# Mutating a nanobody against a Bacillaceae molybdenum metabolism regulator

The target, a molybdenum metabolism regulator from Bacillaceae (possibly one domain of it): MNKQQFWQLIEQSNKQEEPIEWLTETLAQKEVAEIVDLEYYFQTFQQESYQSRLWAAAYLLMDGCSDDTFDYFCGWLIIQGEETFHKVLESPEYLAAYITEENLGEEGYPQNEELLTAGFDACTLKKTGDIK

The starting nanobody, numbered sequentially along its chain: QVQLVETGGGLVQPGGSLKLSCAASGSISDFKAVGWYRQAPGKQRELVATMNSGGYIMSEDSVKGRFTISRDNAKNTVYLQMNSLKPEDTAVYYCNAVTTDYGYEDYWGQGTQVTVSS

A model of the two together, with the target as the first chain:
């Protein structure tokens, strides 16, 4: 899996009713090496999101921010797709125009914890045929 | 609160090697990310390589295969092994560490000069 294939898979997941559930099930059909590549790209894009301006945006949008909820915000941002991800990194103010009720996560916050474990969950599904 | 001190810079000929060290005054295992940036004269500071707490490395394309970031948590030290050095690598190299435990905190060293010249 290369960088472009990573983003294509993310964009395909966004067309699904349950994006992360679809992503996990789809990854479970792939070779372990491709699941490892997805985890690599996720980790590198999450590191790219480690900026004080993004922390400030997350803090405002979530009425506070912790170490863990910042990572969930970064996961939510990645799942929005390549174009949104780069626009927000360039100008976090873009979030003010972008956010809708439909693209928010649990409890109306821009958080996605499930993406952080998608690779692990896919490996579990591959071995057992059951996701918790 | 955390101090970072870079060492290992100097003058080297093209094709040569240098190893930079960054000594931290606190535990580096607690940082969300550690890494190296550089700034050439008249240019903006740019990423060279970073490593997150899980050991995943992000590097600039121009240094991939030539530069290797590593860390020794017991010594609270981050390293940059630089091989096949080019004149374009001439810059001040800065150590960086990031934590989000108590808000976003970004620590920088003073920098160490690397000059690649014949």
């Amino acid at each position: 899996m290369n960088k472009q294939q990573f983003w294509q898979l993310i964009e395909q997941s966004n067309k699904q009713e349950e994006p992360i559930e679809w992503l996990t099930e789809t990854l479970a059909q792939k070779e372990v090496a491709e699941i490892v590549d997805l985890e690599y790209y996720f980790q590198t894009f999450q590191q790219e999101s480690y900026q004080s301006r993004l922390w400030a945006a997350a803090y405002l949008l979530m009425d506070g921010c912790s170490d863990d909820t910042f990572d969930y915000f970064c996961g939510w941002l990645i799942i929005q797709g390549e174009e949104t991800f780069h626009k927000v990194l360039e100008s976090p103010e873009y979030l003010a125009a972008y956010i809708t009720e439909e693209n928010l996560g649990e409890e109306g916050y821009p958080q996605n914890e499930e993406l952080l474990t998608a690779g692990f969950d896919a490996c579990t599904l591959k071995k057992t045929g059951d996701i918790k | 609160q955390v101090q970072l001190v870079e060492t290992g810079g100097g003058l080297v000929q093209p094709g040569g090697s240098l190893k930079l060290s960054c000594a931290a005054s606190g535990s580096i295992s607690d940082f969300k990310a550690v890494g190296w940036y550089r700034q050439a004269p008249g240019k903006q500071r740019e990423l060279v390589a970073t490593m997150n707490s899980g050991g995943y490395i992000m590097s600039e394309d121009s240094v991939k295969g030539r530069f290797t970031i590593s860390r020794d948590n017991a010594k609270n030290t981050v390293y940059l092994q630089m091989n096949s050095l080019k004149p374009e690598d001439t810059a001040v190299y800065y150590c960086n560490a990031v934590t989000t435990d108590y808000g976003y905190e970004d620590y920088w060293g003073q920098g160490t000069q690397v000059t690649v010249s014949s």

Every structure and binding outcome here is a prediction from a modeled interface, not a measurement.

## Round 1: Thr100Ser/Gly103Ser

Is the Thr100Ser/Gly103Ser variant worth pursuing for binding? No, it is predicted to bind far worse than the starting design, which remains the reference. In the binder's CDR3, Thr100 rests against target Trp55 and hydrogen-bonds to target Asp67, while Gly103 grazes the same tryptophan. The variant has no reliable pose. Losing threonine's methyl group may loosen the packing, or replacing glycine may strain the loop.

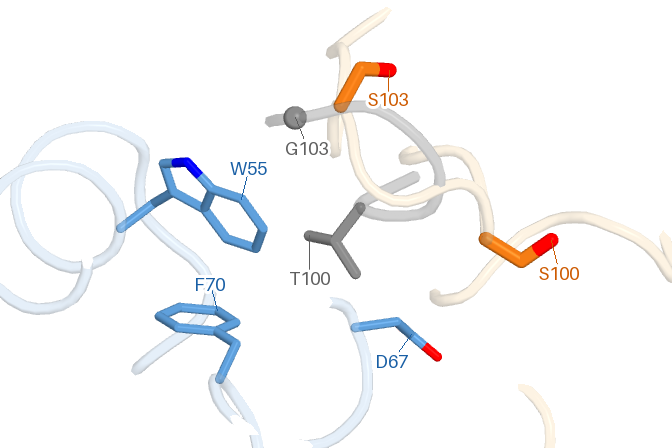
Thr100Ser/Gly103Ser laid onto the reference pose, with old side chains gray, new ones orange and target Trp55, Asp67 and Phe70 blue. Each close-up shows one of several predicted models, with close polar atoms joined by dashes; the text follows the consensus of the predictions, so the two can differ.

## Round 2: Thr100Ile/Tyr104Phe

Is Thr100Ile/Tyr104Phe a gain-of-affinity change? No, predicted affinity falls sharply. Binder Tyr104 lies against target Tyr50, Gln51, Ser52 and Trp55 and hydrogen-bonds to the Tyr50 backbone. Each mutation removes a hydroxyl that can bond to the target, but the variant's placement is uncertain and neither can be singled out.

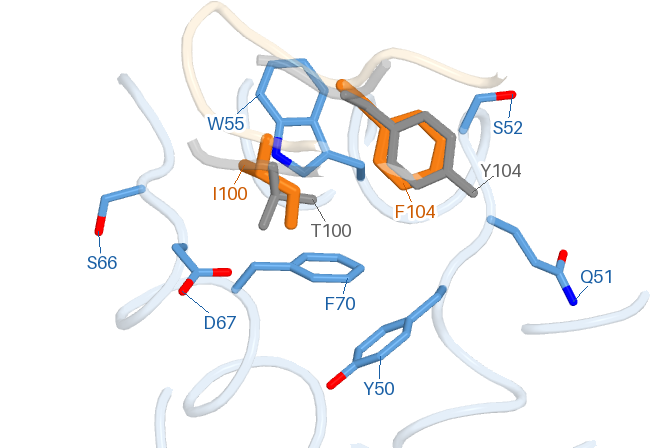
Thr100Ile/Tyr104Phe beside target Tyr50, Gln51, Ser52, Trp55 and Asp67.

## Round 3: Thr100Arg/Tyr104Gln

Does Thr100Arg/Tyr104Gln undermine what the reference already does well? Yes, modeled binding is much weaker, with no dependable pose. Arginine could in principle pair with target Asp67, but may be too long for threonine's niche. Glutamine meanwhile gives up the ring that meets target Tyr50 and Trp55.

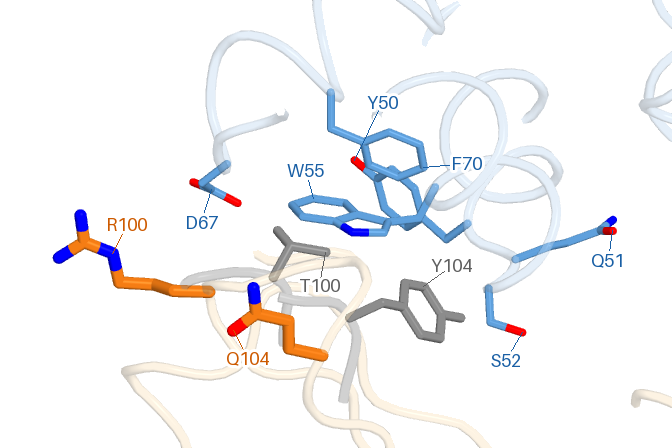
Thr100Arg/Tyr104Gln overlaid on the reference pose, near target Tyr50, Trp55 and Asp67.

## Round 4: Thr100Ile/Asp101Tyr

Would Thr100Ile/Asp101Tyr hurt the binder's grip? Yes, it is expected to weaken it greatly. Binder Asp101 sits near the like-charged target Asp67, so removing its charge looks attractive. However, isoleucine cannot keep Thr100's hydrogen bond, and tyrosine adds bulk. No clear pose emerges, as in every variant that replaces Thr100, which suggests that this threonine matters.

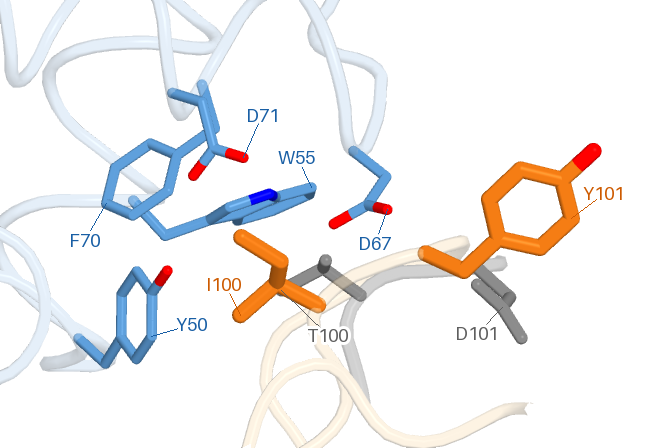
Thr100Ile/Asp101Tyr with target Trp55, Asp67, Phe70 and Asp71.

## Round 5: Val98Ile/Tyr104Phe

Is the Val98Ile/Tyr104Phe variant worth pursuing? Yes, it is predicted to bind better and becomes the reference. In CDR3, Val98 has no steady target contact, whereas the larger Ile98 just reaches target Tyr50. Binder Phe104 loses the backbone hydrogen bond but still lies against target Tyr50, Gln51, Ser52 and Trp55.

The ring therefore seems to matter more than its hydroxyl, although the gain belongs to the pair. This also makes Thr100Ile the likelier cause of the loss in round 2.

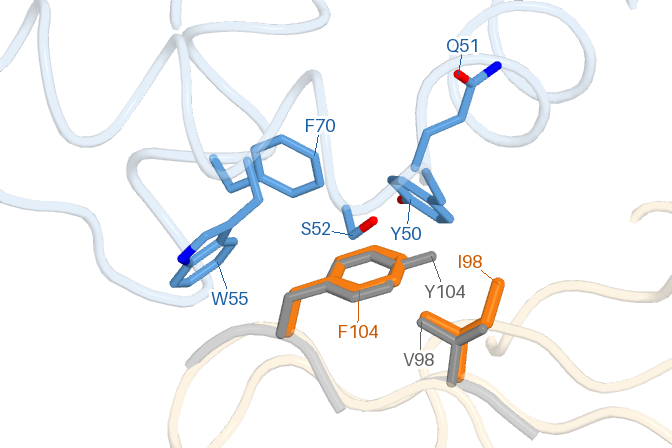
Val98Ile/Tyr104Phe beside target Tyr50, Gln51, Ser52 and Trp55.

## Round 6: Met58Tyr/Ile98Thr

Does Met58Tyr/Ile98Thr bring a gain in affinity? No, computed affinity drops steeply, and the binder cannot be placed with confidence. In the reference, Met58 of CDR2 leans on target Thr44. A rigid ring may fit that helix less well than flexible methionine, while threonine at binder position 98 may forfeit the light touch on target Tyr50.

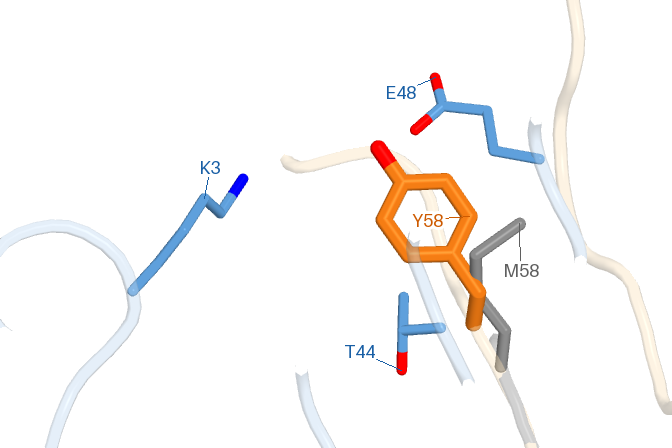
Met58Tyr with target Lys3, Thr44 and Glu48.

## Round 7: Lys32Asn/Gly103Val

Does Lys32Asn/Gly103Val undermine the reference's hold? Yes, severely, according to the prediction. Lys32 in CDR1 lies against target Tyr50 and forms salt bridges with target Asp67 and Asp71, which short, neutral asparagine cannot reproduce. Valine may also crowd CDR3 beside target Trp55. Without a trustworthy pose, both explanations remain inferences.

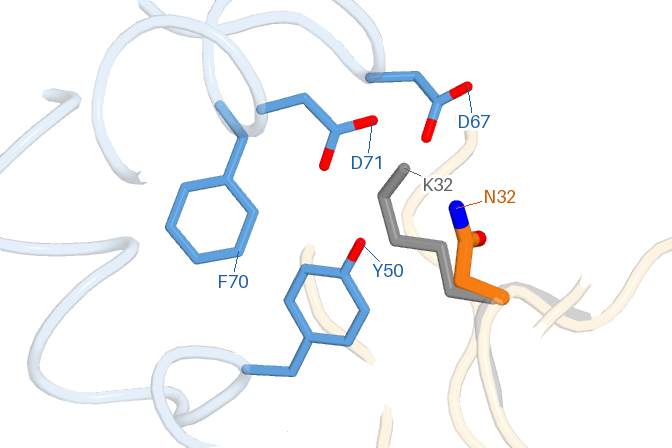
Lys32Asn laid onto the reference pose, among target Tyr50, Asp67, Phe70 and Asp71.

## Round 8: Ala33Asn/Phe104Trp

Would Ala33Asn/Phe104Trp hurt the grip on the target? Yes, predicted binding is far weaker and the pose is unresolved. Ala33 in CDR1 only brushes target Tyr50, which binder Phe104 also contacts. Both replacements are larger, so crowding around that tyrosine is plausible, even though tryptophan keeps an aromatic surface.

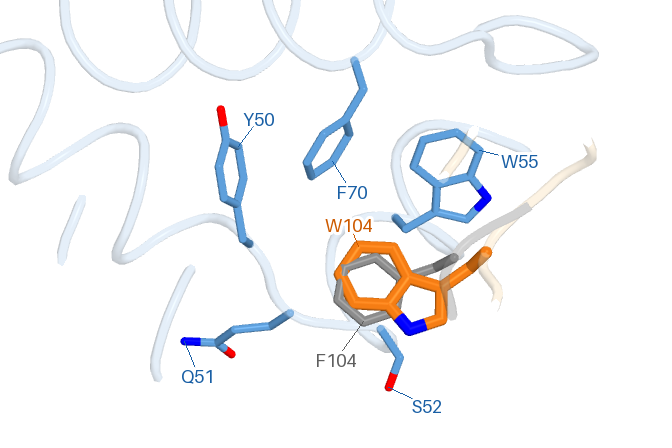
Phe104Trp near target Tyr50, Gln51, Ser52 and Trp55.

## Round 9: Thr50Arg/Phe104Lys

Is Thr50Arg/Phe104Lys worth pursuing for binding? No, it is expected to bind much worse, and no convincing pose appears. Binder Thr50 in CDR2 hydrogen-bonds to target Gln47, a spacing that long arginine probably cannot keep. Lysine replaces the Phe104 ring with a flexible, charged chain, likely a poorer match for that largely aromatic patch.

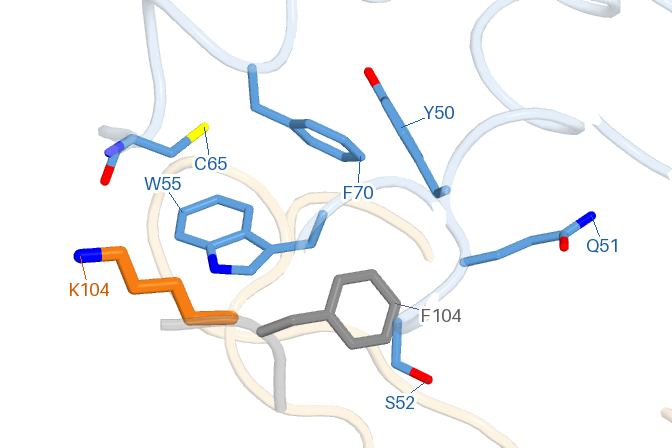
Phe104Lys overlaid on the reference pose, beside target Tyr50, Gln51, Ser52 and Trp55.

## Round 10: Tyr56Arg/Phe104Tyr

Is Tyr56Arg/Phe104Tyr a gain-of-affinity pair? No, it greatly reduces modeled affinity and leaves the pose in doubt. Tyr56 in CDR2 covers target Glu39, Tyr40 and Gln43 and makes a backbone hydrogen bond with target Gln47. Since the starting design accommodates Tyr104, losing the ring at position 56 is the likelier problem, despite the nearby glutamate that arginine might pair with.

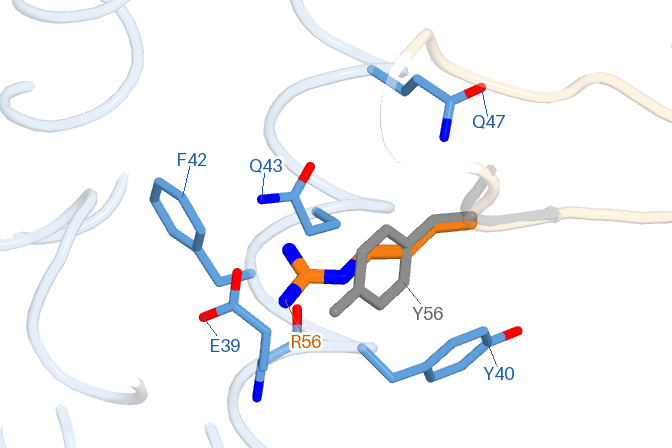
Tyr56Arg laid onto the reference pose, with target Glu39, Tyr40, Gln43 and Gln47.

## Round 11: Tyr56Val/Phe104Asp

Does Tyr56Val/Phe104Asp undermine what the reference does well? Yes, it is predicted to weaken binding drastically, with no settled pose. The binder loses two packing rings at once. Valine is probably too short to span target Glu39, Tyr40 and Gln43, and aspartate's charge would be costly to bury against target Trp55.

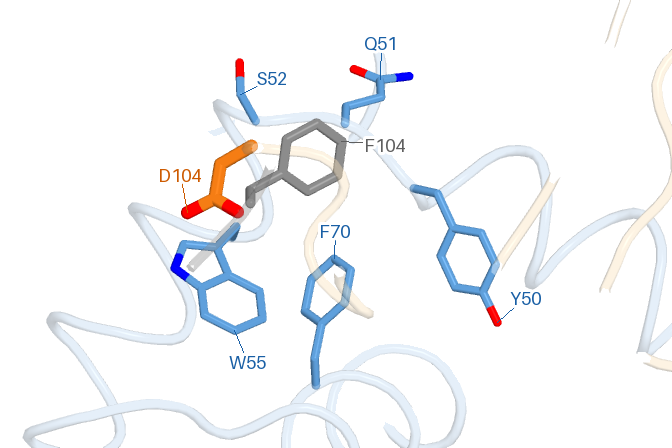
Phe104Asp overlaid on the reference pose, near target Tyr50, Gln51, Ser52 and Trp55.

## Round 12: Met58Tyr/Phe104Tyr

Would Met58Tyr/Phe104Tyr loosen the binder's grip? Yes, computed binding is far weaker, and the new contacts cannot be read reliably. Tyr104 merely restores the starting residue, so suspicion falls on replacing the methionine beside target Thr44. That agrees with round 6, although neither round tests Met58Tyr alone.

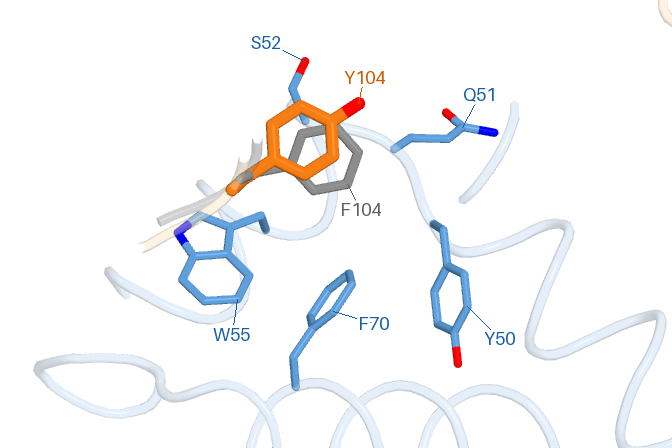
Phe104Tyr laid onto the reference pose, with target Tyr50, Gln51, Ser52 and Trp55.

## Round 13: Thr50Val/Tyr56Trp

Is the Thr50Val/Tyr56Trp variant worth pursuing? No, its predicted binding is much worse and its placement uncertain. Valine keeps threonine's shape but lacks a hydroxyl to offer target Gln47. Tryptophan stays aromatic but may be too broad for tyrosine's seat on the target helix. Either seemingly conservative mutation could be responsible.

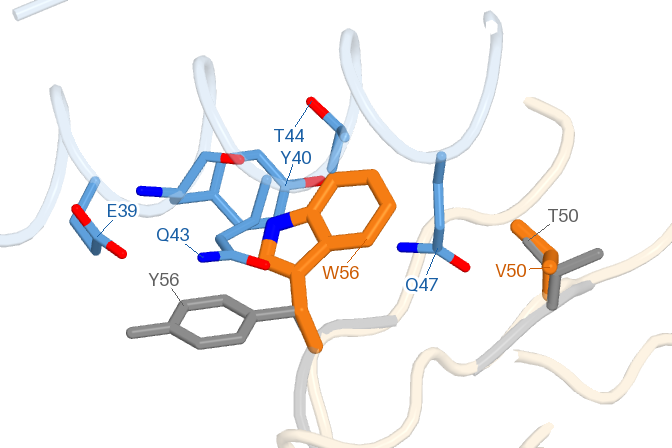
Thr50Val/Tyr56Trp overlaid on the reference pose, along target Glu39, Tyr40, Gln43, Thr44 and Gln47.

## Round 14: Lys32Arg/Asn52Arg

Is Lys32Arg/Asn52Arg a gain-of-affinity change? No, expected affinity plunges, and no pose is well supported. Arginine retains Lys32's charge but may meet target Asp67 and Asp71 at the wrong geometry. In CDR2, compact Asn52 hydrogen-bonds to target Gln43 and rests on target Gln47, where arginine may lack room.

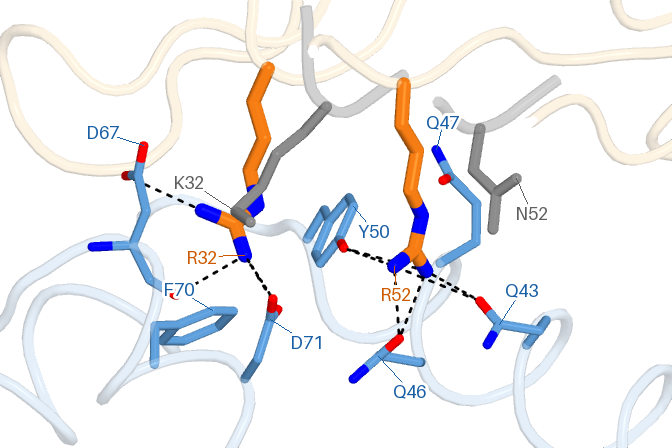
Lys32Arg/Asn52Arg with target Gln43, Gln47, Tyr50, Asp67 and Asp71.

## Round 15: Val34Leu/Ser53Arg

Does Val34Leu/Ser53Arg undermine the reference's strengths? No, it builds on them, improving predicted binding and becoming the new reference. Ser53 in CDR2 has no steady target contact, but Arg53 forms a salt bridge with target Asp67. Position 34 in CDR1 makes no lasting contact before or after. The bridge is the likeliest explanation, though leucine could help indirectly.

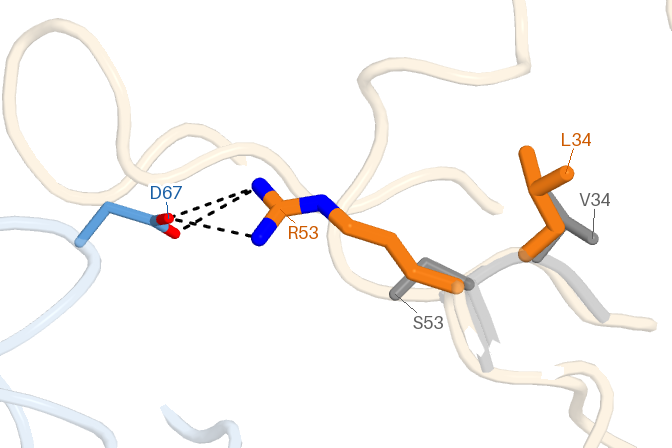
Val34Leu/Ser53Arg with target Asp67.

## Round 16: Gly54Arg/Thr99Ser

Would Gly54Arg/Thr99Ser hurt the binder's grip? No, it is predicted to improve it, and both mutations are kept. Gly54 in CDR2 has no steady contact, whereas Arg54 lightly touches target Glu39, Gln43 and Leu116. Position 99 in CDR3 remains without a steady partner, and binder Met58 gains packing against target Gln47. Positive charge may suit this acidic surface, but such modest contact changes do not fully explain the gain.

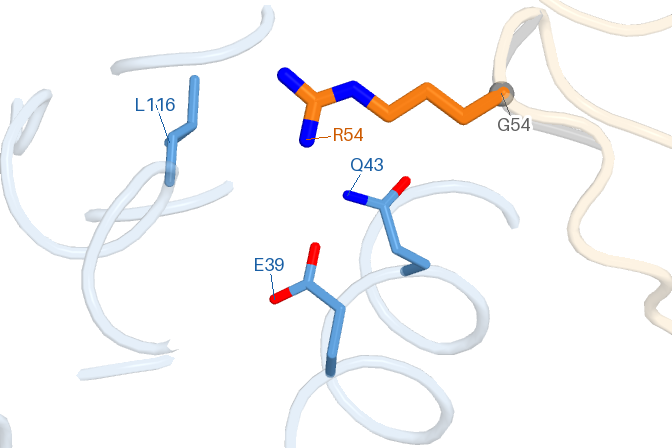
Gly54Arg near target Glu39, Gln43 and Leu116.

## The best design and what the target wants

The best design carries Val34Leu/Ser53Arg/Gly54Arg/Val98Ile/Thr99Ser/Tyr104Phe. Its interface is modeled with confidence, and it is predicted to bind far better than the start.

Its sequence: QVQLVETGGGLVQPGGSLKLSCAASGSISDFKALGWYRQAPGKQRELVATMNRRGYIMSEDSVKGRFTISRDNAKNTVYLQMNSLKPEDTAVYYCNAISTDYGFEDYWGQGTQVTVSS

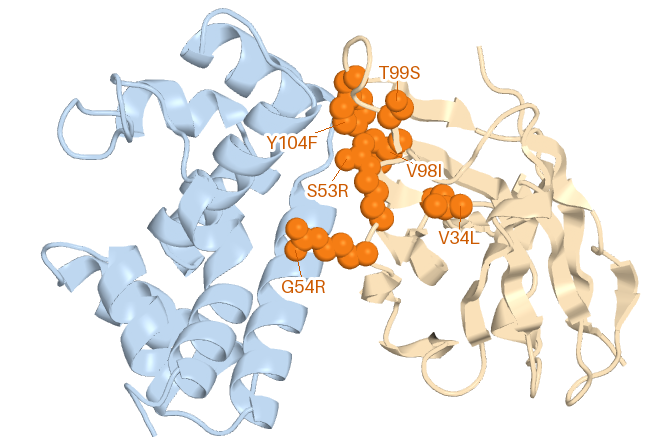
The final complex, with the target pale blue, the binder pale orange and side chains that differ from the start as orange spheres.

The predictions favor positive charge facing target Asp67 and Asp71, with binder Lys32 bridging both and Arg53 joining at Asp67. Around target Tyr50 and Trp55, they favor phenylalanine or tyrosine at binder position 104 and a small, hydrogen-bonding threonine at 100. Along the target helix from Glu39 to Glu48, they favor the binder's compact polar Thr50 and Asn52, aromatic Tyr56 and flexible Met58.

Because mutations come in pairs, these individual preferences are inferred. The predictions argue against enlarging established contact residues, stripping the rings from positions 56 and 104, or giving up the polar bonds of Lys32, Thr50 and Thr100. Every predicted gain instead preserves that core and includes a longer side chain at a position that had no steady contact: 98, 53 or 54.